The target is a type II toxin-antitoxin system PemK/MazF family toxin from Eubacteriales.

Target sequence: MGEKGPGQVMLSEHPYLSLSIRKLTNTIKRNGTNYKPGDIVIAKISFSEANSGNAKVRPVLVISTESHNKNRNDLVVLKISSKSISDARWEIVIRDAKQTGLKIPSKIVCDGVKTVCKEDVRFIGRLDRLTLKKVKKNLENLLFGD

Starting antibody Fv, numbered sequentially along each chain: VH: QVQLKQSDAELVKPGASVKISCKASGYTSKRQPVHWVKQKPEQGLDWIGYINLKNGNTKYNEKFKDKVTLTADKSSSTASMHLNSLTSEDSAVYFCKRDHKITEYWGQGTTLTVSS VL: DILMTQSHKFMSTSVGDRVSITCKASQDIDGDLAWYQQKPGRSPKVLIYSANYRDTGVPDRFTGSGSGTDFTLTISNVQSEDLTDYFCQQYNKLPLTFGVGTKLELK

Co-folded model of the target and the binder:
């Protein structure tokens, strides 16, 4: 399993990335232009849908495909929260936070769908594979289920 | 590279109006709003409002809505704050603030002095 | 409006010490809190977003903690350049509101 990733590290192409992001990329290698489903980023998110003048800086989960992320300026993301803020059916507790970069116990809010600009995010980690599977199933039910 | 440059300090008479400008340079996008903040000595900071440079949309702190008008010139990437009916209570340092990517950038501040 | 209270206007410390500056919100702000540093005659500089995420270039000695209503900025191994003003700001609800600040002074 001694893997080199499929792409190149892009740290040199993002001069505004924080030291925390660099430390994280030394632990979990990432091609800086290749955001993937399961990536956790810090992003600016608007308070108001109508007038987006005051944004919150929050961790979010990338759910858009690698193909989308390569070809567009935006990412499709889910909110991450430390509190219950929606119907419990759509909230998934993160039980394995070791690689996530999250600082407190958190939940994925699957009905908290947003788009963010790739330029307005900073990579902090990844969601574990099993929890990402639960998110995918939950989204399927939310969007296309009963 | 990314900079917010504010207009020079102003000394004005009570009852007058003033315009404080904030010019952005080095930004790649017009999506980030410009926020305005008032700082009086020993009284801390008050948020005044914001203006979106792309579409001109504004939001005001209710405390300032009758005192302040925010405008933007998209072509020059300049936001302006107009203060009317000045009193000594308006004497303060005024800052503009705008994000570039995740990092916050602040103007150098503009000192407004309303003569007593 | 959400009132942000910093209980100590002044705090004394020495270079090399560990100091904690507190901030209390009048209601739950869900971790939507930033910490700022301001040197005399300068504009504010953000240190911490979301209660505990350092902004780009901020030294590791600055640590944010807390959630809900009670927040702390901790400076470990205080340096001489750290002896200045610090204030919190909530961004959970408009209007955005600030604490009045805490001045960190040499003992």
């Amino acid at each position: 399993m001694g893997e080199k990733g499929p792409g190149q590290v892009m740290l040199s192409e993002h001069p505004y990335l924080s030291l925390s992001i660099r430390k994280l990329t030394n632990t979990i290698k990432r091609n800086g232009t290749n955001y993937k489903p399961g990536d956790i980023v810090i992003a600016k998110i608007s308070f108001s849908e109508a007038n987006s003048g005051n944004a919150k800086v929050r961790p979010v989960l990338v759910i858009s495909t690698e193909s989308h992320n390569k070809n567009r300026n935006d990412l499709v993301v889910l909110k991450i929260s430390s509190k219950s803020i929606s119907d419990a059916r759509w909230e998934i507790v993160i039980r394995d936070a070791k690689q996530t970069g999250l600082k407190i116990p958190s939940k994925i809010v699957c009905d908290g769908v947003k788009t963010v600009c790739k330029e307005d995010v900073r990579f902090i980690g990844r969601l574990d594979r099993l929890t990402l599977k639960k998110v995918k199933k939950n989204l399927e039910n939310l969007l296309f289920g009963d | 590279q990314v900079q917010l440059k504010q207009s020079d300090a102003e000394l004005v008479k009570p009852g007058a109006s003033v315009k404080i400008s904030c010019k952005a340079s080095g930004y790649t996008s017009k999506r980030q709003p410009v926020h305005w903040v008032k700082q009086k000595p020993e009284q801390g900071l008050d948020w005044i409002g914001y203006i979106n440079l792309k579409n001109g949309n504004t939001k005001y702190n209710e405390k300032f809505k009758d005192k302040v008008t925010l405008t933007a010139d998209k072509s020059s990437s300049t936001a302006s704050m107009h203060l009317n009916s000045l009193t000594s209570e308006d004497s303060a340092v005024y800052f503009c603030k705008r994000d570039h990517k995740i990092t916050e950038y602040w103007g150098q501040g503009t000192t407004l002095t309303v003569s007593s | 409006d959400i009132l942000m209270t910093q209980s100590h206007k002044f705090m004394s410390t020495s270079v090399g010490d560990r100091v904690s500056i507190t901030c209390k919100a009048s209601q739950d702000i869900d971790g939507d809190l930033a910490w700022y540093q301001q040197k005399p005659g300068r504009s504010p500089k953000v240190l911490i977003y979301s209660a505990n995420y350092r902004d780009t270039g901020v030294p590791d000695r600055f640590t944010g903690s807390g959630s809900g209503t009670d927040f702390t900025l901790t400076i470990s191994n205080v340096q001489s350049e750290d002896l200045t003003d610090y204030f919190c700001q909530q961004y959970n609800k408009l209007p955005l509101t600030f604490g009045v600040g805490t001045k960190l002074e040499l003992k």

Every structure and outcome here is computed, and none is measured.

## Design 1

Problem: How does the starting antibody respond to light-chain D55W/Y91E?

Solution: It comes out behind in the prediction. Light-chain Tyr91 originally lies against target Lys56, while Asp55 only grazes target Arg122. Glutamate might seem a natural partner for lysine, but the variant cannot be placed reliably, leaving the cause unknown.

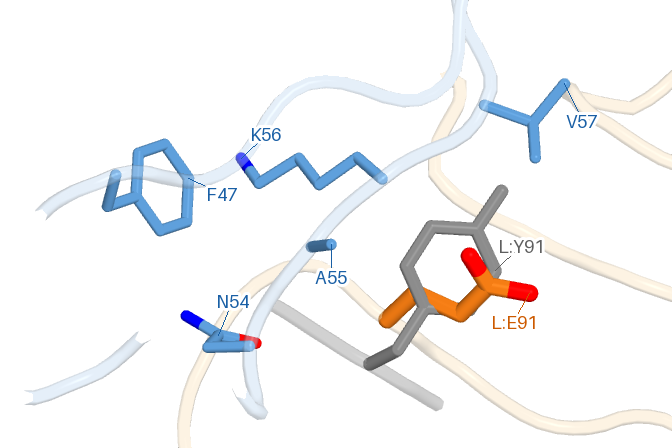
Light-chain Y91E near target Asn54, Lys56 and Val57, with the old side chain gray, the new one orange and target residues blue. Here and below, any dashes link polar atoms that lie close in one sampled model; some don't hold up in repeat predictions, and the text doesn't count them.

## Design 2

Problem: What follows from heavy-chain D99E/K101L with light-chain Y91M/N92T?

Solution: The predicted effect is negative. Heavy-chain Glu99 preserves the salt bridge to target Lys44, and Leu101 still touches target Glu119. Light-chain Met91 trades packing against target Lys56 for a backbone hydrogen bond to Asn54; position 92 stays peripheral. The antibody shifts, and heavy-chain Thr28 loses its hydrogen bond to Glu119. No single substitution can be blamed.

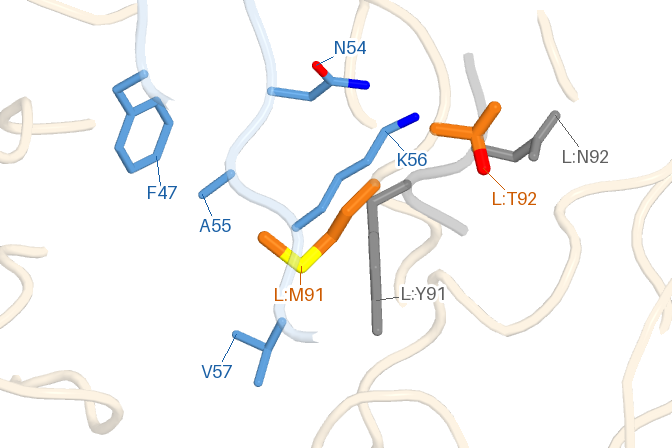
Light-chain Y91M/N92T beside target Asn54, Ala55 and Lys56.

## Design 3

Problem: What does light-chain N52F do in CDR-L2?

Solution: It brings a large predicted gain and becomes the best design so far. Asn52 touched target Lys103; phenylalanine also reaches Ile104. The ring probably suits the nonpolar surface offered by isoleucine and the lysine's stem. The pose also adjusts, bringing light-chain Tyr53 against target Pro59.

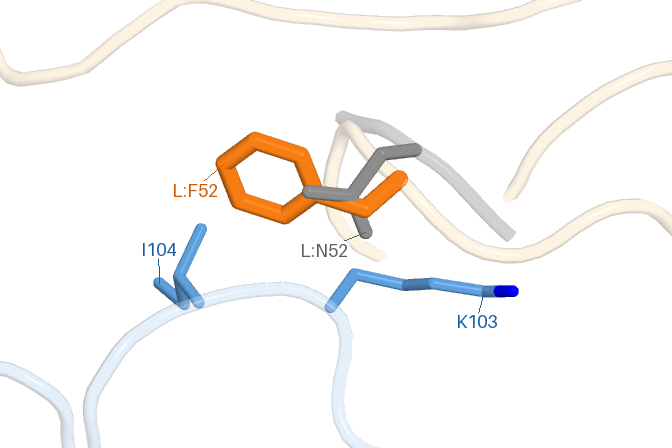
Light-chain N52F beside target Lys103 and Ile104.

## Design 4

Problem: With Phe52 in place, how does neighboring light-chain Y53D fare?

Solution: This design is far less likely to bind, by the model. Tyr53 covered target Ile42, Pro59 and Lys103 and hydrogen-bonded to the Lys103 backbone. The variant has no dependable placement, but a short, charged aspartate plausibly suits this largely nonpolar patch poorly.

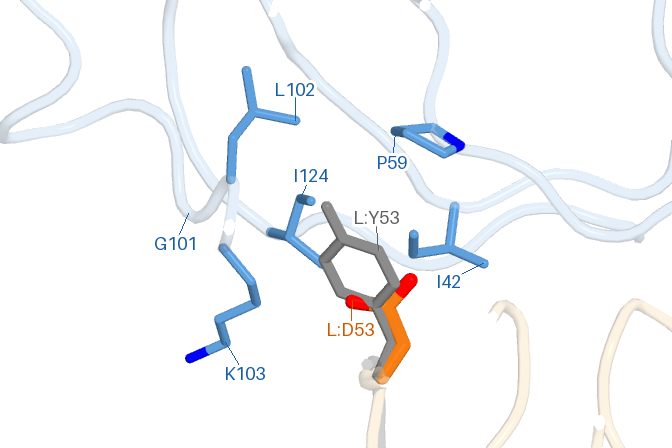
Light-chain Y53D laid onto the earlier pose, near target Ile42, Pro59 and Lys103.

## Design 5

Problem: What happens when heavy-chain K101R and light-chain L96F join the Phe52 design?

Solution: The prediction is essentially level, and neither is kept. Arginine rests against target Glu119 as lysine did. Light-chain Phe96 newly reaches target Asn54, and heavy-chain Ile102 picks up target Val121, yet these additions bring no evident advantage.

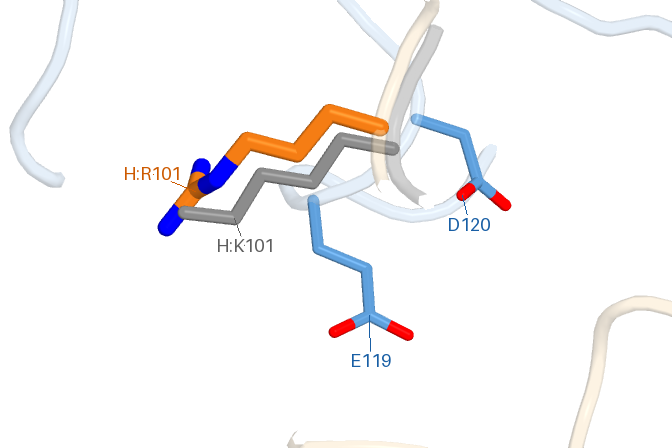
Heavy-chain K101R beside target Glu119 and Asp120.

## Design 6

Problem: How does heavy-chain R31W/P33N/K101R/I102L change the Phe52 design?

Solution: It comes out ahead in the prediction, and all four substitutions carry forward. In CDR-H1, Trp31 replaces a salt bridge to target Asp120 with a hydrogen bond and spreads across target Lys44, Ile45, Ser46 and Ala55. Asn33 gives up proline's contact with target Gly53. In CDR-H3, Arg101 salt-bridges to target Glu119 and makes a backbone hydrogen bond to Lys44, while Leu102 extends to target Asp120, Val121 and Arg122.

As the pose shifts, light-chain Asp30 gains hydrogen bonds to target Ser81 and Ser82, though salt bridges to Lys83 disappear. Broader packing may explain the gain, but the credit cannot be divided.

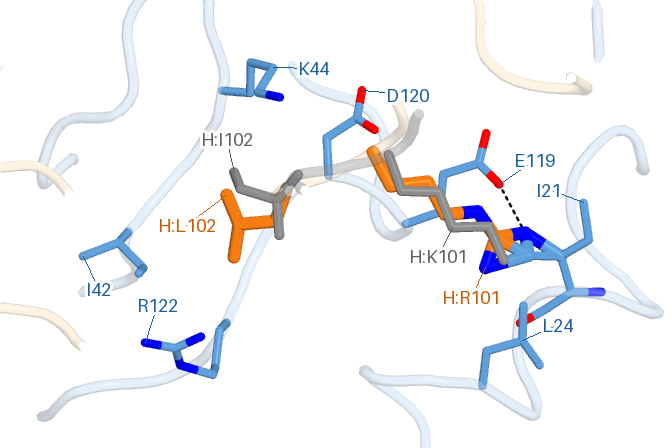
Heavy-chain I102L/K101R near target Ile42, Lys44, Glu119 and Asp120, with the old binder laid onto the new pose.

## Design 7

Problem: What is the effect of adding heavy-chain Y50K/L102F?

Solution: The predicted loss is large. Position 50 only brushes target Gly53 and Asn54 either way. Phe102 retains target Ile42 and Ala43 and reaches Val57, but loses Val121, while light-chain Asp30 loses its serine hydrogen bonds. The bulkier ring may disturb the fit, or the added lysine may be unwelcome on this basic surface.

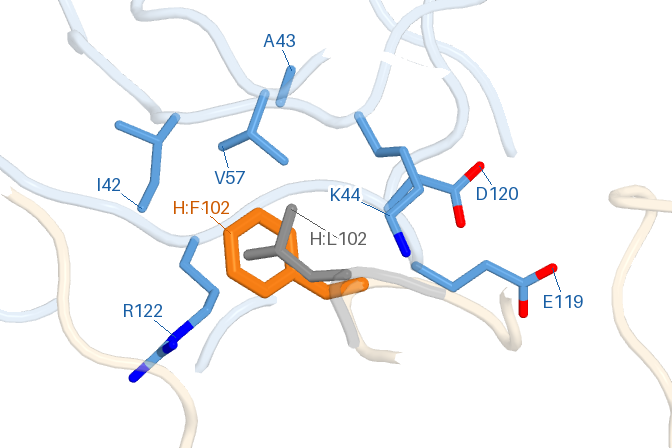
Heavy-chain L102F among target Ile42, Ala43, Val57 and Arg122, with the old binder laid onto the new pose.

## Design 8

Problem: Where does heavy-chain R101G with light-chain D30R/Y49W/Y53V land?

Solution: Far behind the best design so far, in the prediction. Light-chain Asp30 paired with target Arg58 and hydrogen-bonded to Ser81 and Ser82; arginine forfeits these bonds and probably repels Arg58. Light-chain Val53 keeps target Ile42 but loses Ile124 and the hydrogen bond to Gly101, while Trp49 still touches target Val57. Heavy-chain Gly101 keeps its backbone bond but leaves target Glu119. Several losses could contribute.

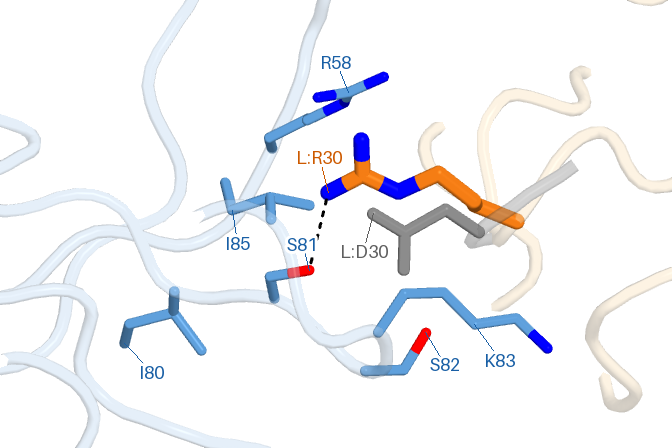
Light-chain D30R near target Arg58, Ser81, Ser82 and Lys83.

## Design 9

Problem: What comes of heavy-chain T103V with light-chain D32G/F52G/R54E?

Solution: The predicted effect is strongly negative. Light-chain Gly32 cannot reproduce aspartate's salt bridges to target Lys56 and Arg58. Gly52 makes a backbone hydrogen bond to target Lys103 but loses the ring's packing there and on Ile104. Glu54 preserves the backbone bond to target Arg122, whereas heavy-chain Val103 loses that to Lys44. The two glycines are plausible, though unisolated, causes.

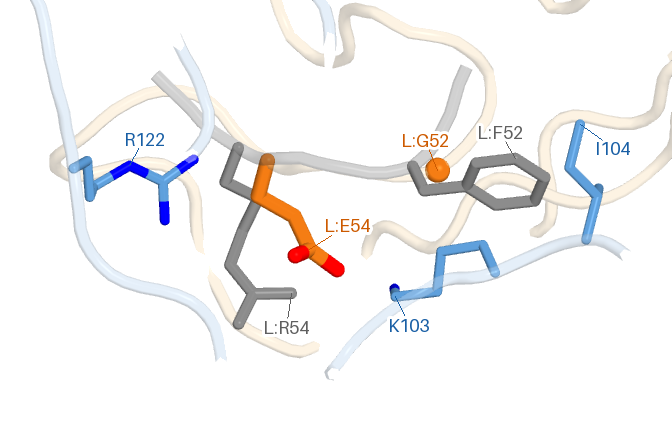
Light-chain F52G/R54E near target Lys103, Ile104 and Arg122.

## Design 10

Problem: How does the model treat heavy-chain Y50F/L102E with light-chain F52K/Y53D?

Solution: It predicts that binding is much less likely, and settles on no reliable arrangement. Heavy-chain Tyr50 contributed little contact. The other substitutions put charges where side chains covered target Ile42, Val121, Ile104 and Ile124, which is probably costly. Y53D was already unfavorable alone.

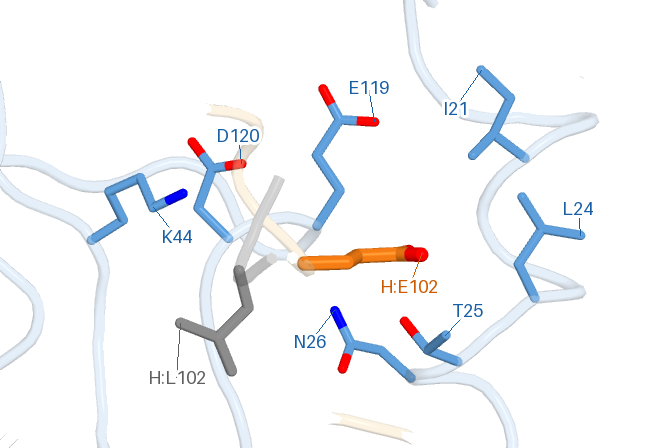
Heavy-chain L102E laid onto the earlier pose, near target Lys44, Glu119 and Asp120.

## Design 11

Problem: What results from heavy-chain L102P with light-chain D30F/N92I/L94D?

Solution: A large predicted loss, with the complex too uncertain to read contacts from. Proline replaces the well-packed heavy-chain Leu102 and may constrain CDR-H3. Light-chain Phe30 cannot salt-bridge to target Arg58. Previously, light-chain Asn92 made a backbone hydrogen bond to target Lys56, and Leu94 had no consistent partner.

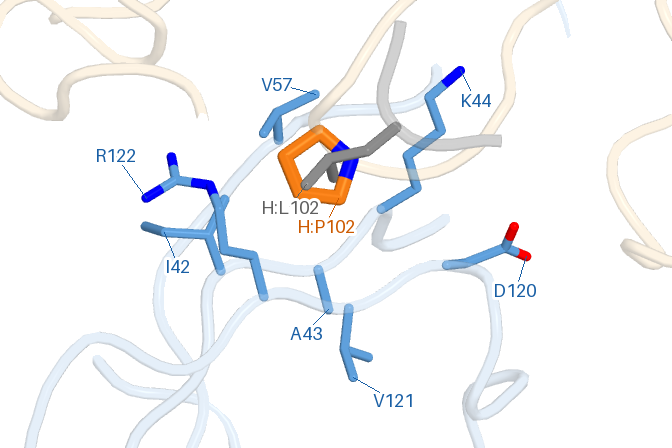
Heavy-chain L102P among target Ile42, Ala43, Val121 and Arg122.

## Design 12

Problem: What does heavy-chain L102Q do alone?

Solution: It falls behind in the prediction. Glutamine stays against target Asp120 and Val121 and hydrogen-bonds to the Val121 backbone, but lets go of Ile42, Ala43, Lys44 and Arg122. The polar bond apparently cannot repay the lost packing.

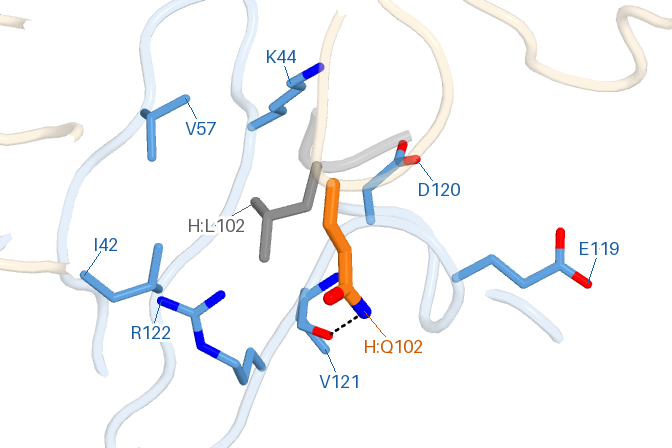
Heavy-chain L102Q near target Ile42, Lys44, Asp120 and Val121.

## Design 13

Problem: How does heavy-chain T28S/D99N with light-chain Y53W/L94M compare?

Solution: It is less likely to bind, by the model. Heavy-chain position 28 remains disengaged, and Asn99 reduces the salt bridge with target Lys44 to a hydrogen bond. Light-chain Trp53 adds target Lys103 but loses the hydrogen bond to Gly101, and Met94 reaches target Ser52. Light-chain Asp30 loses its serine bonds. The polar losses may outweigh the added packing and new salt bridges elsewhere.

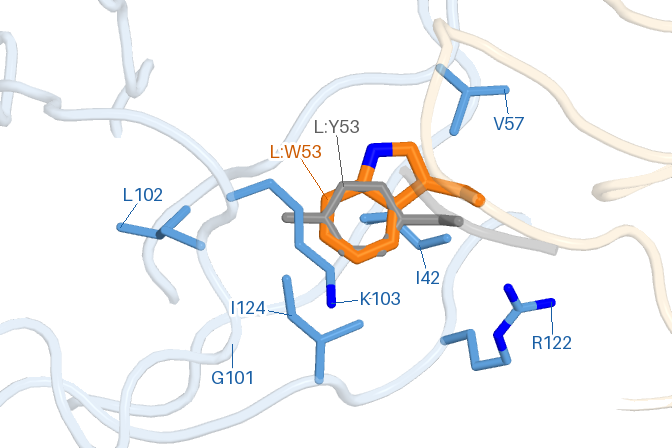
Light-chain Y53W among target Ile42, Gly101, Lys103 and Ile124.

## Design 14

Problem: What does heavy-chain R101Q with light-chain N92D produce?

Solution: A predicted gain, making this the best design so far. Heavy-chain Gln101 surrenders the salt bridge to target Glu119 but keeps its packing there and the backbone bond to Lys44. In CDR-L3, Asp92 keeps the backbone bond to target Lys56 and adds salt bridges to Lys56 and Lys83. Both substitutions make the antibody more negative, which probably suits this basic face; neither is tested alone.

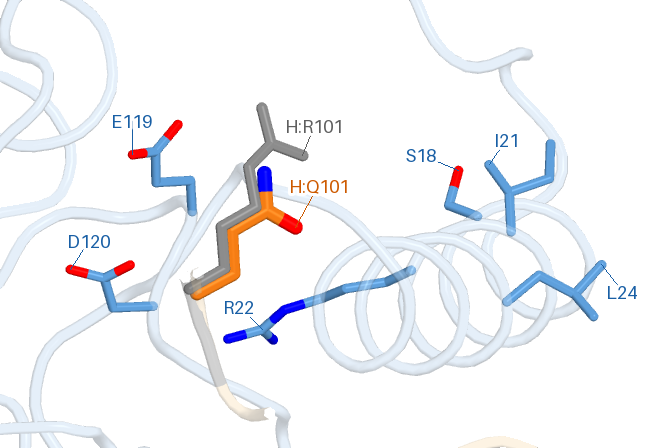
Heavy-chain R101Q near target Glu119 and Asp120.

## Design 15

Problem: With Gln101 and Asp92 retained, what does light-chain Y91T do?

Solution: The prediction hardly moves, and tyrosine stays. Threonine loses the packing against target Lys56 and the hydrogen bond to the Val57 backbone. Light-chain Ser50 takes over that bond and Leu94 meets target Asn54, perhaps compensating.

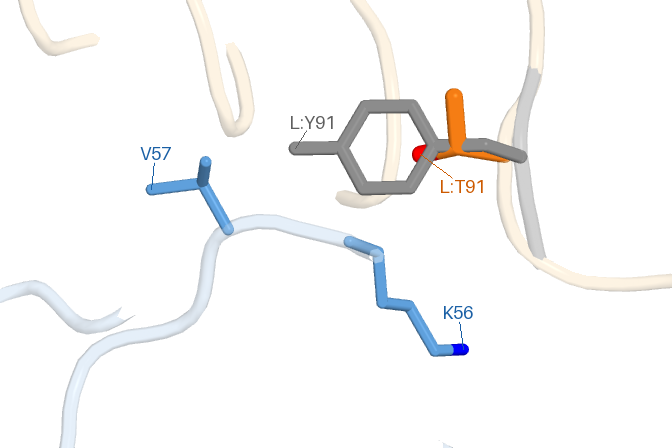
Light-chain Y91T beside target Lys56 and Val57.

## What the predictions favor

The best overall is design 14, far ahead of the start in the prediction. It carries heavy-chain R31W/P33N/K101Q/I102L and light-chain N52F/N92D.

Final sequence: VH: QVQLKQSDAELVKPGASVKISCKASGYTSKWQNVHWVKQKPEQGLDWIGYINLKNGNTKYNEKFKDKVTLTADKSSSTASMHLNSLTSEDSAVYFCKRDHQLTEYWGQGTTLTVSS VL: DILMTQSHKFMSTSVGDRVSITCKASQDIDGDLAWYQQKPGRSPKVLIYSAFYRDTGVPDRFTGSGSGTDFTLTISNVQSEDLTDYFCQQYDKLPLTFGVGTKLELK

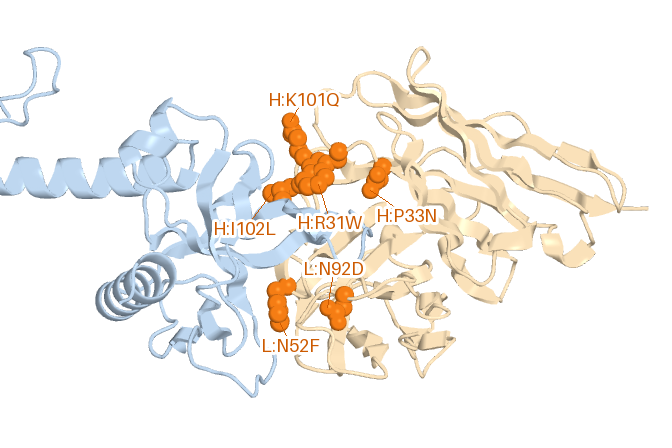
The whole final complex, with the target pale blue, the binder pale orange and side chains that differ from the start as orange spheres.

The predictions favor nonpolar coverage of the target's exposed hydrophobic patches: leucine at heavy-chain 102 against Ile42 and Val121, phenylalanine at light-chain 52 against Lys103 and Ile104, and tyrosine at light-chain 53 against Ile42 and Ile124. Single substitutions support these three positions most directly. Heavy-chain Trp31 adds broad contact across target Lys44 to Ser46.

Around these, the favored design meets positive charges with aspartates: light-chain 30, 32 and 92 for target Lys56, Arg58 and Lys83, and heavy-chain 99 for target Lys44. That evidence comes from combined substitutions. Heavy-chain 101 need not be charged, and light-chain 91 tolerates threonine.

The predictions argue against polar or charged replacements on the hydrophobic patches, stripping the contacting side chains to glycine, and placing a positive charge beside target Arg58.